Interviewer: One phenylalanine near the start of the target catches my eye, because side chains from two of the binder's helices meet on it. The target is ComEA, a bacterial protein that binds DNA during natural DNA uptake, and the binder is a small helical protein.

Target, ComEA: MSAFYRISLGIPLSLSEESREGLMAVPGIGPRLADNIIEERNRRGGLMTVKDLEHVKGVGPNFLRDIRPYFGE
Starting binder: MARTRKKLDAALTGIKAKVDKETQKHVEKIQKRVRAGKIPVQKDVADLVKAAVKKAKKDPELYQLFKAMLKATRKLRQ

This is the structural model for those sequences.
């Protein structure tokens, strides 16, 4: 099931488990940000919450608010 | 909300121009509802995504149109 399809159904994505391509399906997440999210996830040992996104380069408060609904928070 | 509906309609028009005739029927169903001032039906949006996601993954412009459609749809539901 593609990330686009999950988004269309309102099924939350997992920051800990989503692929690069799945992250890029989220409005506002491009290739560079997806890579930065994955780098931060790896630094944390593979577990990451939406709050942890505030430590990712390119994520400000307005952006975090806009993308939070896609991750179930 | 007039702005969000305009953005959604524009995204749907862009998608329609890039997909086959069977998939265009999915776009038209959603677009008719949006132009009537109604909120898109979740199943209809999901059906459009299912019909065209493989093409969208290979076409950067269509990919961005899908993202715009999904963003606008979510904003209308808020």
């Amino acid at each position: 099931m593609s990330a686009f399809y999950r988004i269309s159904l309102g099924i939350p994505l997992s920051l800990s488990e989503e692929s690069r391509e799945g992250l890029m399906a989220v409005p506002g997440i491009g290739p560079r940000l997806a890579d930065n999210i994955i780098e931060e996830r790896n630094r944390r040992g593979g577990l990451m919450t939406v709050k942890d996104l505030e430590h990712v380069k390119g994520v400000g408060p307005n952006f975090l608010r806009d993308i939070r609904p896609y991750f179930g928070e | 909300m007039a702005r969000t509906r305009k953005k959604l309609d524009a995204a749907l028009t862009g998608i329609k121009a890039k997909v086959d005739k069977e998939t265009q029927k999915h776009v038209e169903k959603i677009q008719k509802r949006v132009r009537a001032g109604k909120i898109p039906v979740q199943k209809d949006v999901a059906d459009l995504v299912k019909a065209a996601v493989k093409k969208a993954k290979k076409d950067p412009e269509l990919y961005q149109l899908f993202k715009a459609m999904l963003k606008a749809t979510r904003k209308l539901r808020q």

What are we looking at?

Designer: That phenylalanine is the target's F4. Binder helix 3 supplies V49 and V53 against it, and helix 4 supplies Y63, F66, K67 and L70. Around it lie the target's Y5, S8 and L9 on one side, M24 and A25 on another, and P69 and Y70 near the far end of helix 4. Everything here, structures and outcomes alike, is predicted in silico from a model's own scoring of the interface, and none of it is measured. In each step, a substitution is tried on the parent, the best design so far.

Interviewer: Start on helix 3, with K57→R. What does the lysine do?

Designer: Very little: the binder's K57 only grazes the target's S2. With arginine there, predicted binding is weaker, so the parent stays. Yet R57 reaches the target's E21 and forms a salt bridge with it. The contacts don't explain the loss; a new salt bridge is evidently no guarantee of a better prediction.

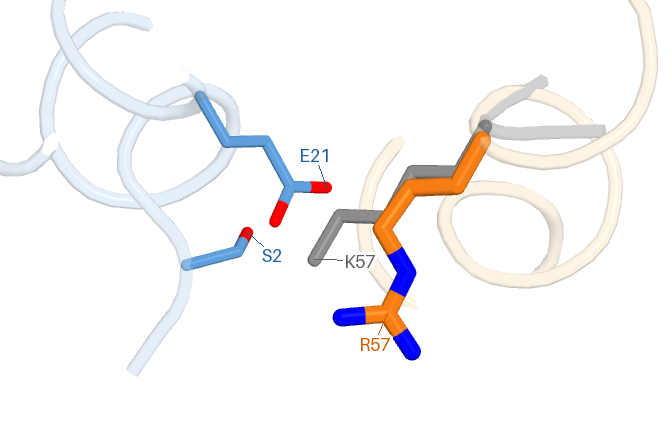
The binder substitution K57→R, old side chain gray and new one orange, with target residues S2 and E21 in blue. Dashes in these pictures mark polar contacts in a single prediction; the text counts only contacts that most of the models share.

Interviewer: Next, Q42→E, also on helix 3. What is the glutamine's job?

Designer: The binder's Q42 lies against the target's L9, and its side chain hydrogen-bonds to L9's backbone. The glutamate version is predicted to bind much more weakly, and the parent is kept. The model finds no placement it trusts, so there are no new contacts to read. Glutamate is close to glutamine in size but negatively charged, so the likely problem is the charge replacing a neutral amide.

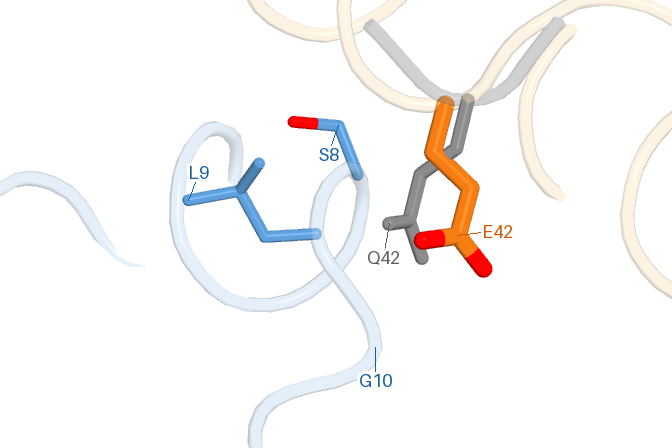
The binder substitution Q42→E, with target residues S8, L9 and G10.

Interviewer: Now the far end of helix 4: R74→I. What does the arginine touch?

Designer: The target's P69 and Y70. Swapping in isoleucine leaves predicted binding about level, and the parent is unchanged. I74 keeps Y70 but loses P69, while the binder's Y63 drops its hydrogen bond to the backbone of E21. Arginine's charge is probably not essential here, since a nonpolar side chain does about as well.

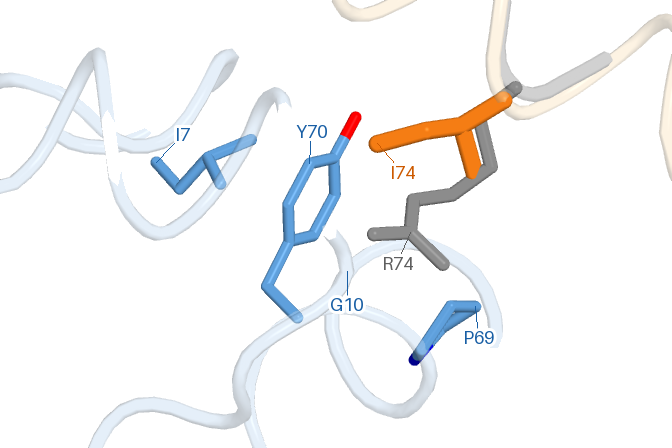
The binder substitution R74→I, with target residues I7, G10, P69 and Y70.

Interviewer: Back on helix 3, A46→N. What is the alanine doing?

Designer: It is a small side chain resting against the target's Y5 and L9. Asparagine makes predicted binding far weaker, so this substitution is dropped. Again the model offers no dependable pose. Asparagine is both larger and more polar than alanine, and either property could be at fault; this step alone can't separate them.

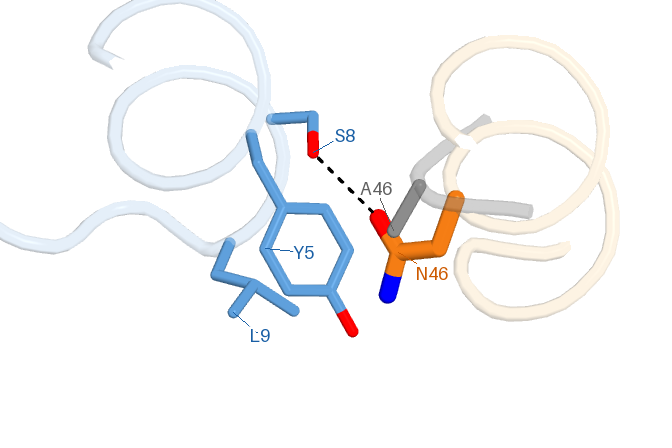
The binder substitution A46→N, with target residues Y5, S8 and L9.

Interviewer: On helix 4, K71→M. What does K71 contact?

Designer: It lies along the target's P27. The methionine design is predicted to bind more weakly, and the parent carries on. M71 still touches P27, so the listed contacts give no reason for the drop. Lysine's positive charge is gone, but no charged partner is seen for it, so I'd leave the cause open.

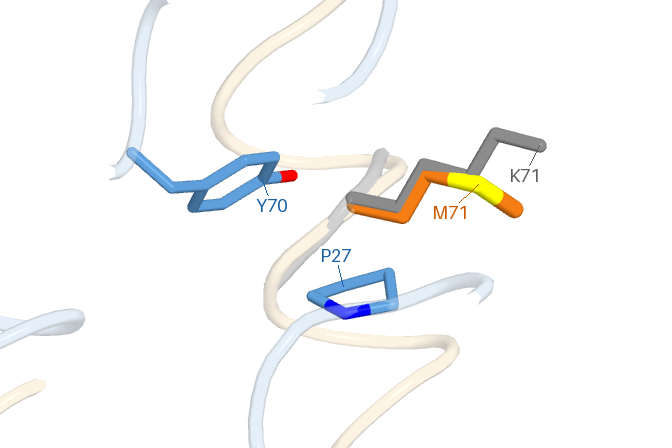
The binder substitution K71→M, with target residues P27 and Y70.

Interviewer: V49→I adds just one carbon. What does V49 touch?

Designer: It sits in the middle of helix 3, against the target's F4, Y5 and S8. Despite the modest change, predicted binding is much weaker, and valine remains. I49 keeps F4 and Y5 but loses S8. Nearby, the binder's V53 comes off F4, even as K57 gains a salt bridge to E21. The extra bulk probably disturbs a close fit.

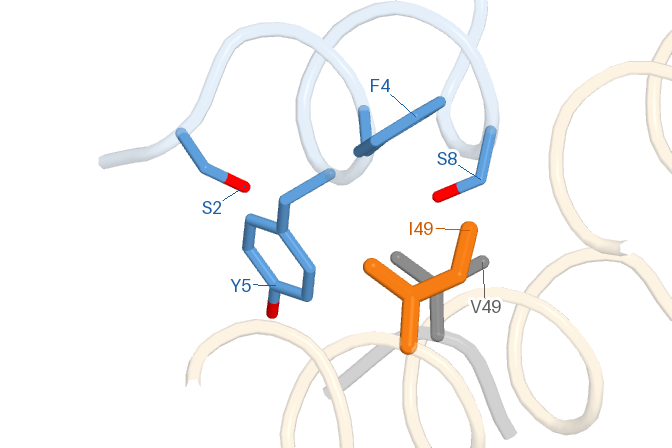
The binder substitution V49→I, with target residues S2, F4, Y5 and S8.

Interviewer: Then Y63→K, on helix 4. What would the tyrosine give up?

Designer: A good deal: the binder's Y63 packs against the target's F4, M24 and A25, and hydrogen-bonds to the backbones of E21 and A25. With lysine, the design is predicted to bind far more weakly, and the parent holds. No trustworthy pose emerges. A likely reason is that a charged, non-aromatic chain suits these largely nonpolar neighbors poorly.

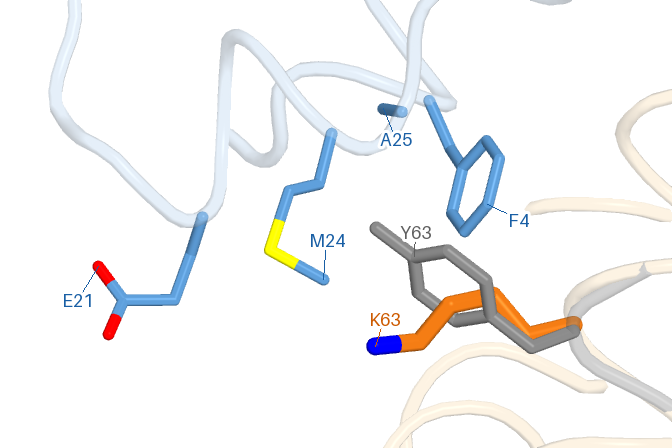
The binder substitution Y63→K, laid onto the earlier design's pose, with target residues F4, E21, M24 and A25.

Interviewer: Position 74 again, this time R74→F. Remind me of the contacts?

Designer: In the parent, R74 rests on the target's P69 and Y70. With phenylalanine, predicted binding is stronger, and this design becomes the new parent. F74 keeps both contacts and adds the target's I7. A broad, nonpolar aromatic ring probably suits this patch of proline, tyrosine and isoleucine better than a charged chain does.

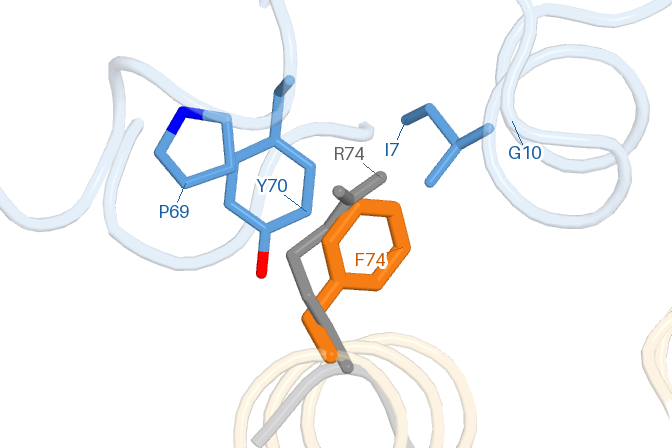
The binder substitution R74→F, with target residues I7, P69, Y70 and G10.

Interviewer: Does Y63→K read differently in the F74 background?

Designer: Here Y63 touches the target's F4 and M24 and hydrogen-bonds to the backbone of A25. Lysine still gives weaker predicted binding, though the drop is less severe than before, and the parent stays. This time there is a pose: K63 keeps F4 and makes a salt bridge with E21, but M24 is lost. The binder's L70 also leaves F4, and K67 loses a hydrogen bond to V26's backbone. The salt bridge apparently doesn't repay the lost aromatic packing.

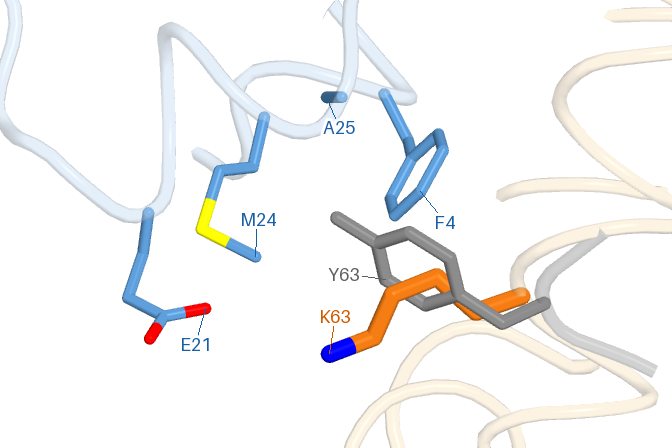
The binder substitution Y63→K in the F74 design, with target residues F4, E21, M24 and A25.

Interviewer: What about K67→W, one turn further along?

Designer: The binder's K67 packs on the target's F4, A25 and P27, and its side chain hydrogen-bonds to the backbones of M24, V26 and I29. Tryptophan is predicted to bind far more weakly, so lysine is retained. The model gives no reliable pose. Tryptophan is bulky and uncharged, and it probably can't replace that set of polar contacts.

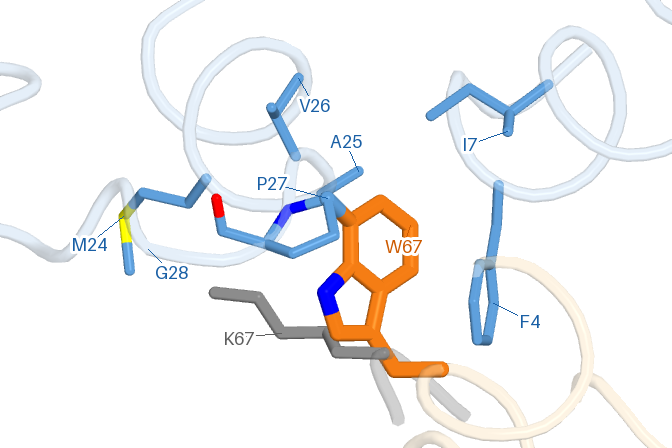
The binder substitution K67→W, with target residues F4, I7, M24, A25, V26, P27 and G28.

Interviewer: F74→M keeps position 74 nonpolar but removes the ring. What is at stake?

Designer: F74's contacts with the target's I7, P69 and Y70. Predicted binding barely moves, and the phenylalanine parent is kept. M74 holds P69 and Y70 but lets go of I7. A long nonpolar chain seems able to cover most of what the ring covers.

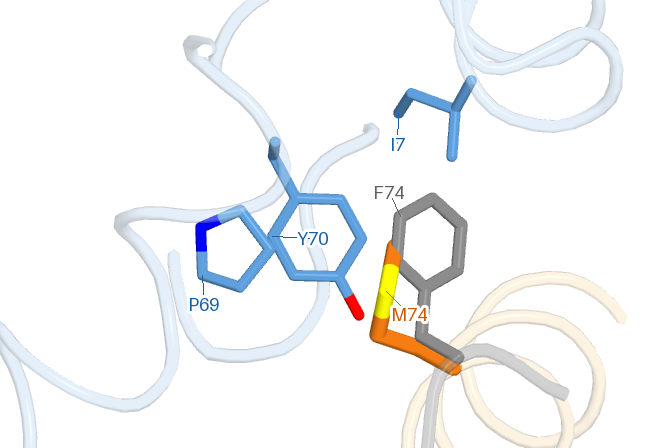
The binder substitution F74→M, with target residues I7, P69 and Y70.

Interviewer: A46→V brings a nonpolar side chain to the alanine site. What does A46 touch now?

Designer: The same pair, the target's Y5 and L9. Valine is predicted to bind much more weakly, and alanine stays in the parent. There is no pose to rely on here either. Since valine is nonpolar, polarity can't be the whole story at this position; shortage of room is the simplest reading for both replacements.

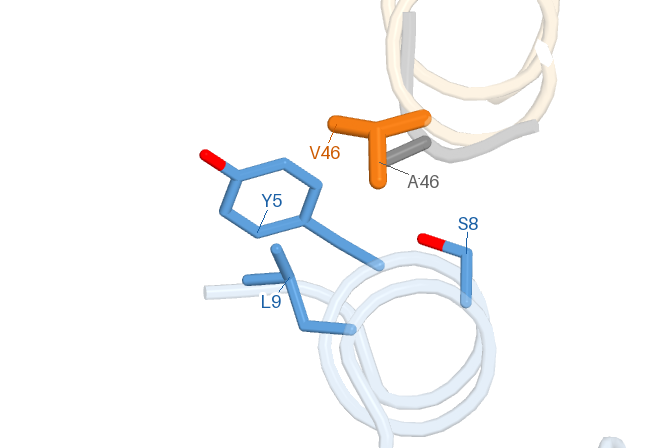
The binder substitution A46→V, with target residues Y5, S8 and L9.

Interviewer: Y63→F removes only the tyrosine's hydroxyl. What does that put at risk?

Designer: The hydrogen bond to A25's backbone, while the ring's packing on the target's F4 and M24 might survive. The result is much stronger predicted binding, and F63 enters the new parent. F63 packs on F4, E21, M24 and A25, and the binder's K67 gains M24. There are losses too: V49 leaves S8, F74 leaves I7, and K67 drops its hydrogen bond to V26. Probably an all-nonpolar ring suits this pocket better than one carrying a hydroxyl.

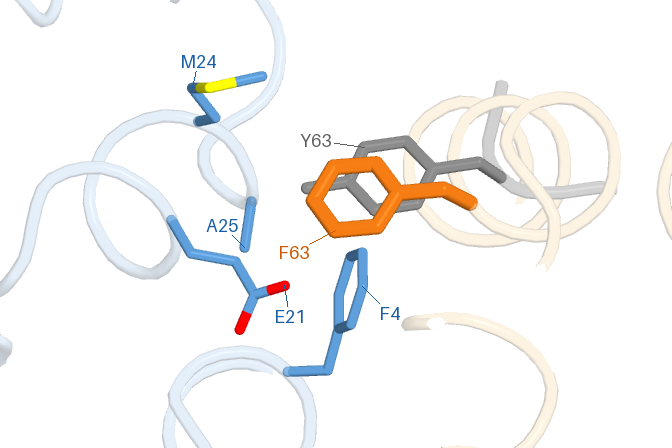
The binder substitution Y63→F, with target residues F4, E21, M24 and A25.

Interviewer: Would another ring help, as L70→F? What does the leucine hold?

Designer: The binder's L70 covers the target's F4, I7 and S8. Phenylalanine leaves predicted binding essentially unchanged, so the parent keeps its leucine. F70 touches the same three residues, and nearby V49 regains S8, K67 touches P27 and F74 regains I7. Both side chains are large and nonpolar, which may be what matters here.

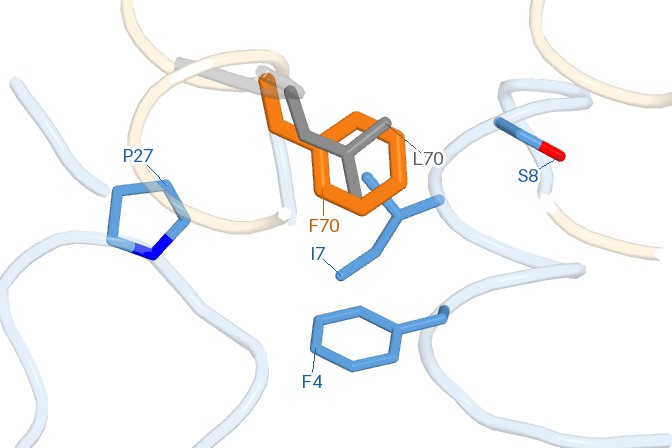
The binder substitution L70→F, with target residues F4, I7, S8 and P27.

Interviewer: And Q42→W, back at the glutamine?

Designer: Q42 still packs on the target's L9 and hydrogen-bonds to its backbone. Predicted binding falls a long way with tryptophan, and the parent is untouched. W42 lies on S8 instead and loses both contacts with L9, though F74 picks up I7. The likely cost is the neutral amide and its hydrogen bond, which glutamate's charge may also have upset.

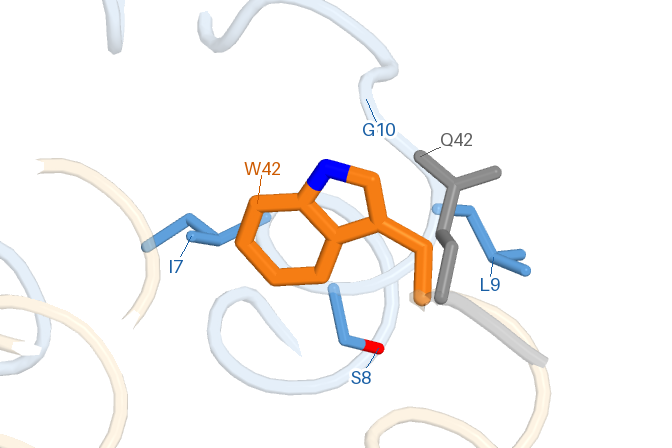
The binder substitution Q42→W, with target residues I7, S8, L9 and G10.

Interviewer: F63→V keeps position 63 nonpolar but smaller. What does F63 hold?

Designer: The target's F4, E21, M24 and A25. Valine is predicted to bind far more weakly, and F63 stays. V63 reaches only F4. Around it, the binder's V53 comes off F4, and K57 loses its packing and salt bridge with E21. Valine is probably too small to fill the space the ring occupied.

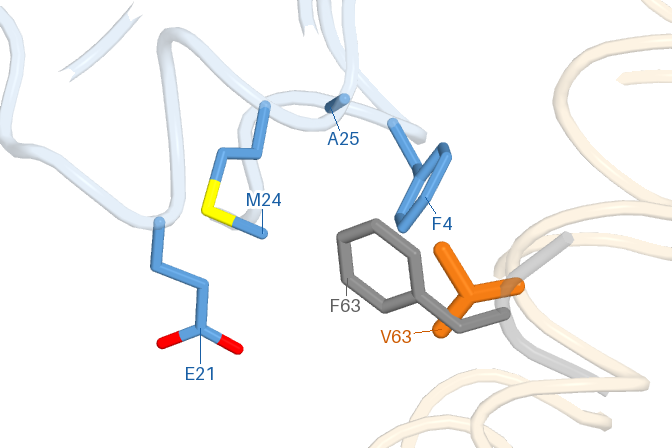
The binder substitution F63→V, with target residues F4, E21, M24 and A25.

Interviewer: So which design stands at the end?

Designer: The parent carrying R74→F + Y63→F, predicted to bind far more tightly than the starting design.

Final binder: MARTRKKLDAALTGIKAKVDKETQKHVEKIQKRVRAGKIPVQKDVADLVKAAVKKAKKDPELFQLFKAMLKATFKLRQ

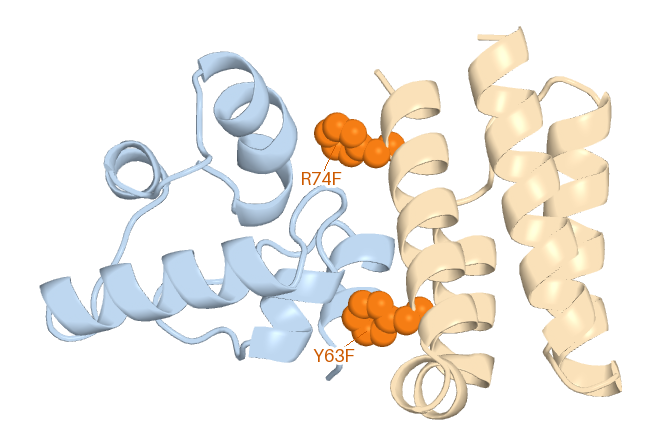
The whole final complex, target pale blue and binder pale orange, with the side chains that differ from the start as orange spheres.

Interviewer: What does this target want from a binder?

Designer: The predictions favor a large aromatic, nonpolar side chain at binder position 63, facing the target's F4, M24 and A25. Phenylalanine is preferred to tyrosine there, while lysine and valine both lose out. At 74, beside P69 and Y70, phenylalanine is favored over arginine. Methionine does about as well as phenylalanine, and isoleucine only matched arginine. At 70, leucine and phenylalanine are about equal against F4, I7 and S8.

Helix 3 calls for restraint. Keep alanine at 46, against Y5 and L9, where both larger replacements fare badly, and valine at 49, where even isoleucine costs a lot. Keep glutamine at 42 for its hydrogen bond to L9's backbone; neither a charge nor a bulky ring replaces it.

Lysine is favored at 67, where it combines packing with hydrogen bonds to the target's backbone, and tryptophan is a poor substitute. Lysine also does better than methionine at 71 and arginine at 57, though the contacts don't say why. Above all, avoid buying a salt bridge to E21 at the expense of packing around F4: the predictions don't reward that trade.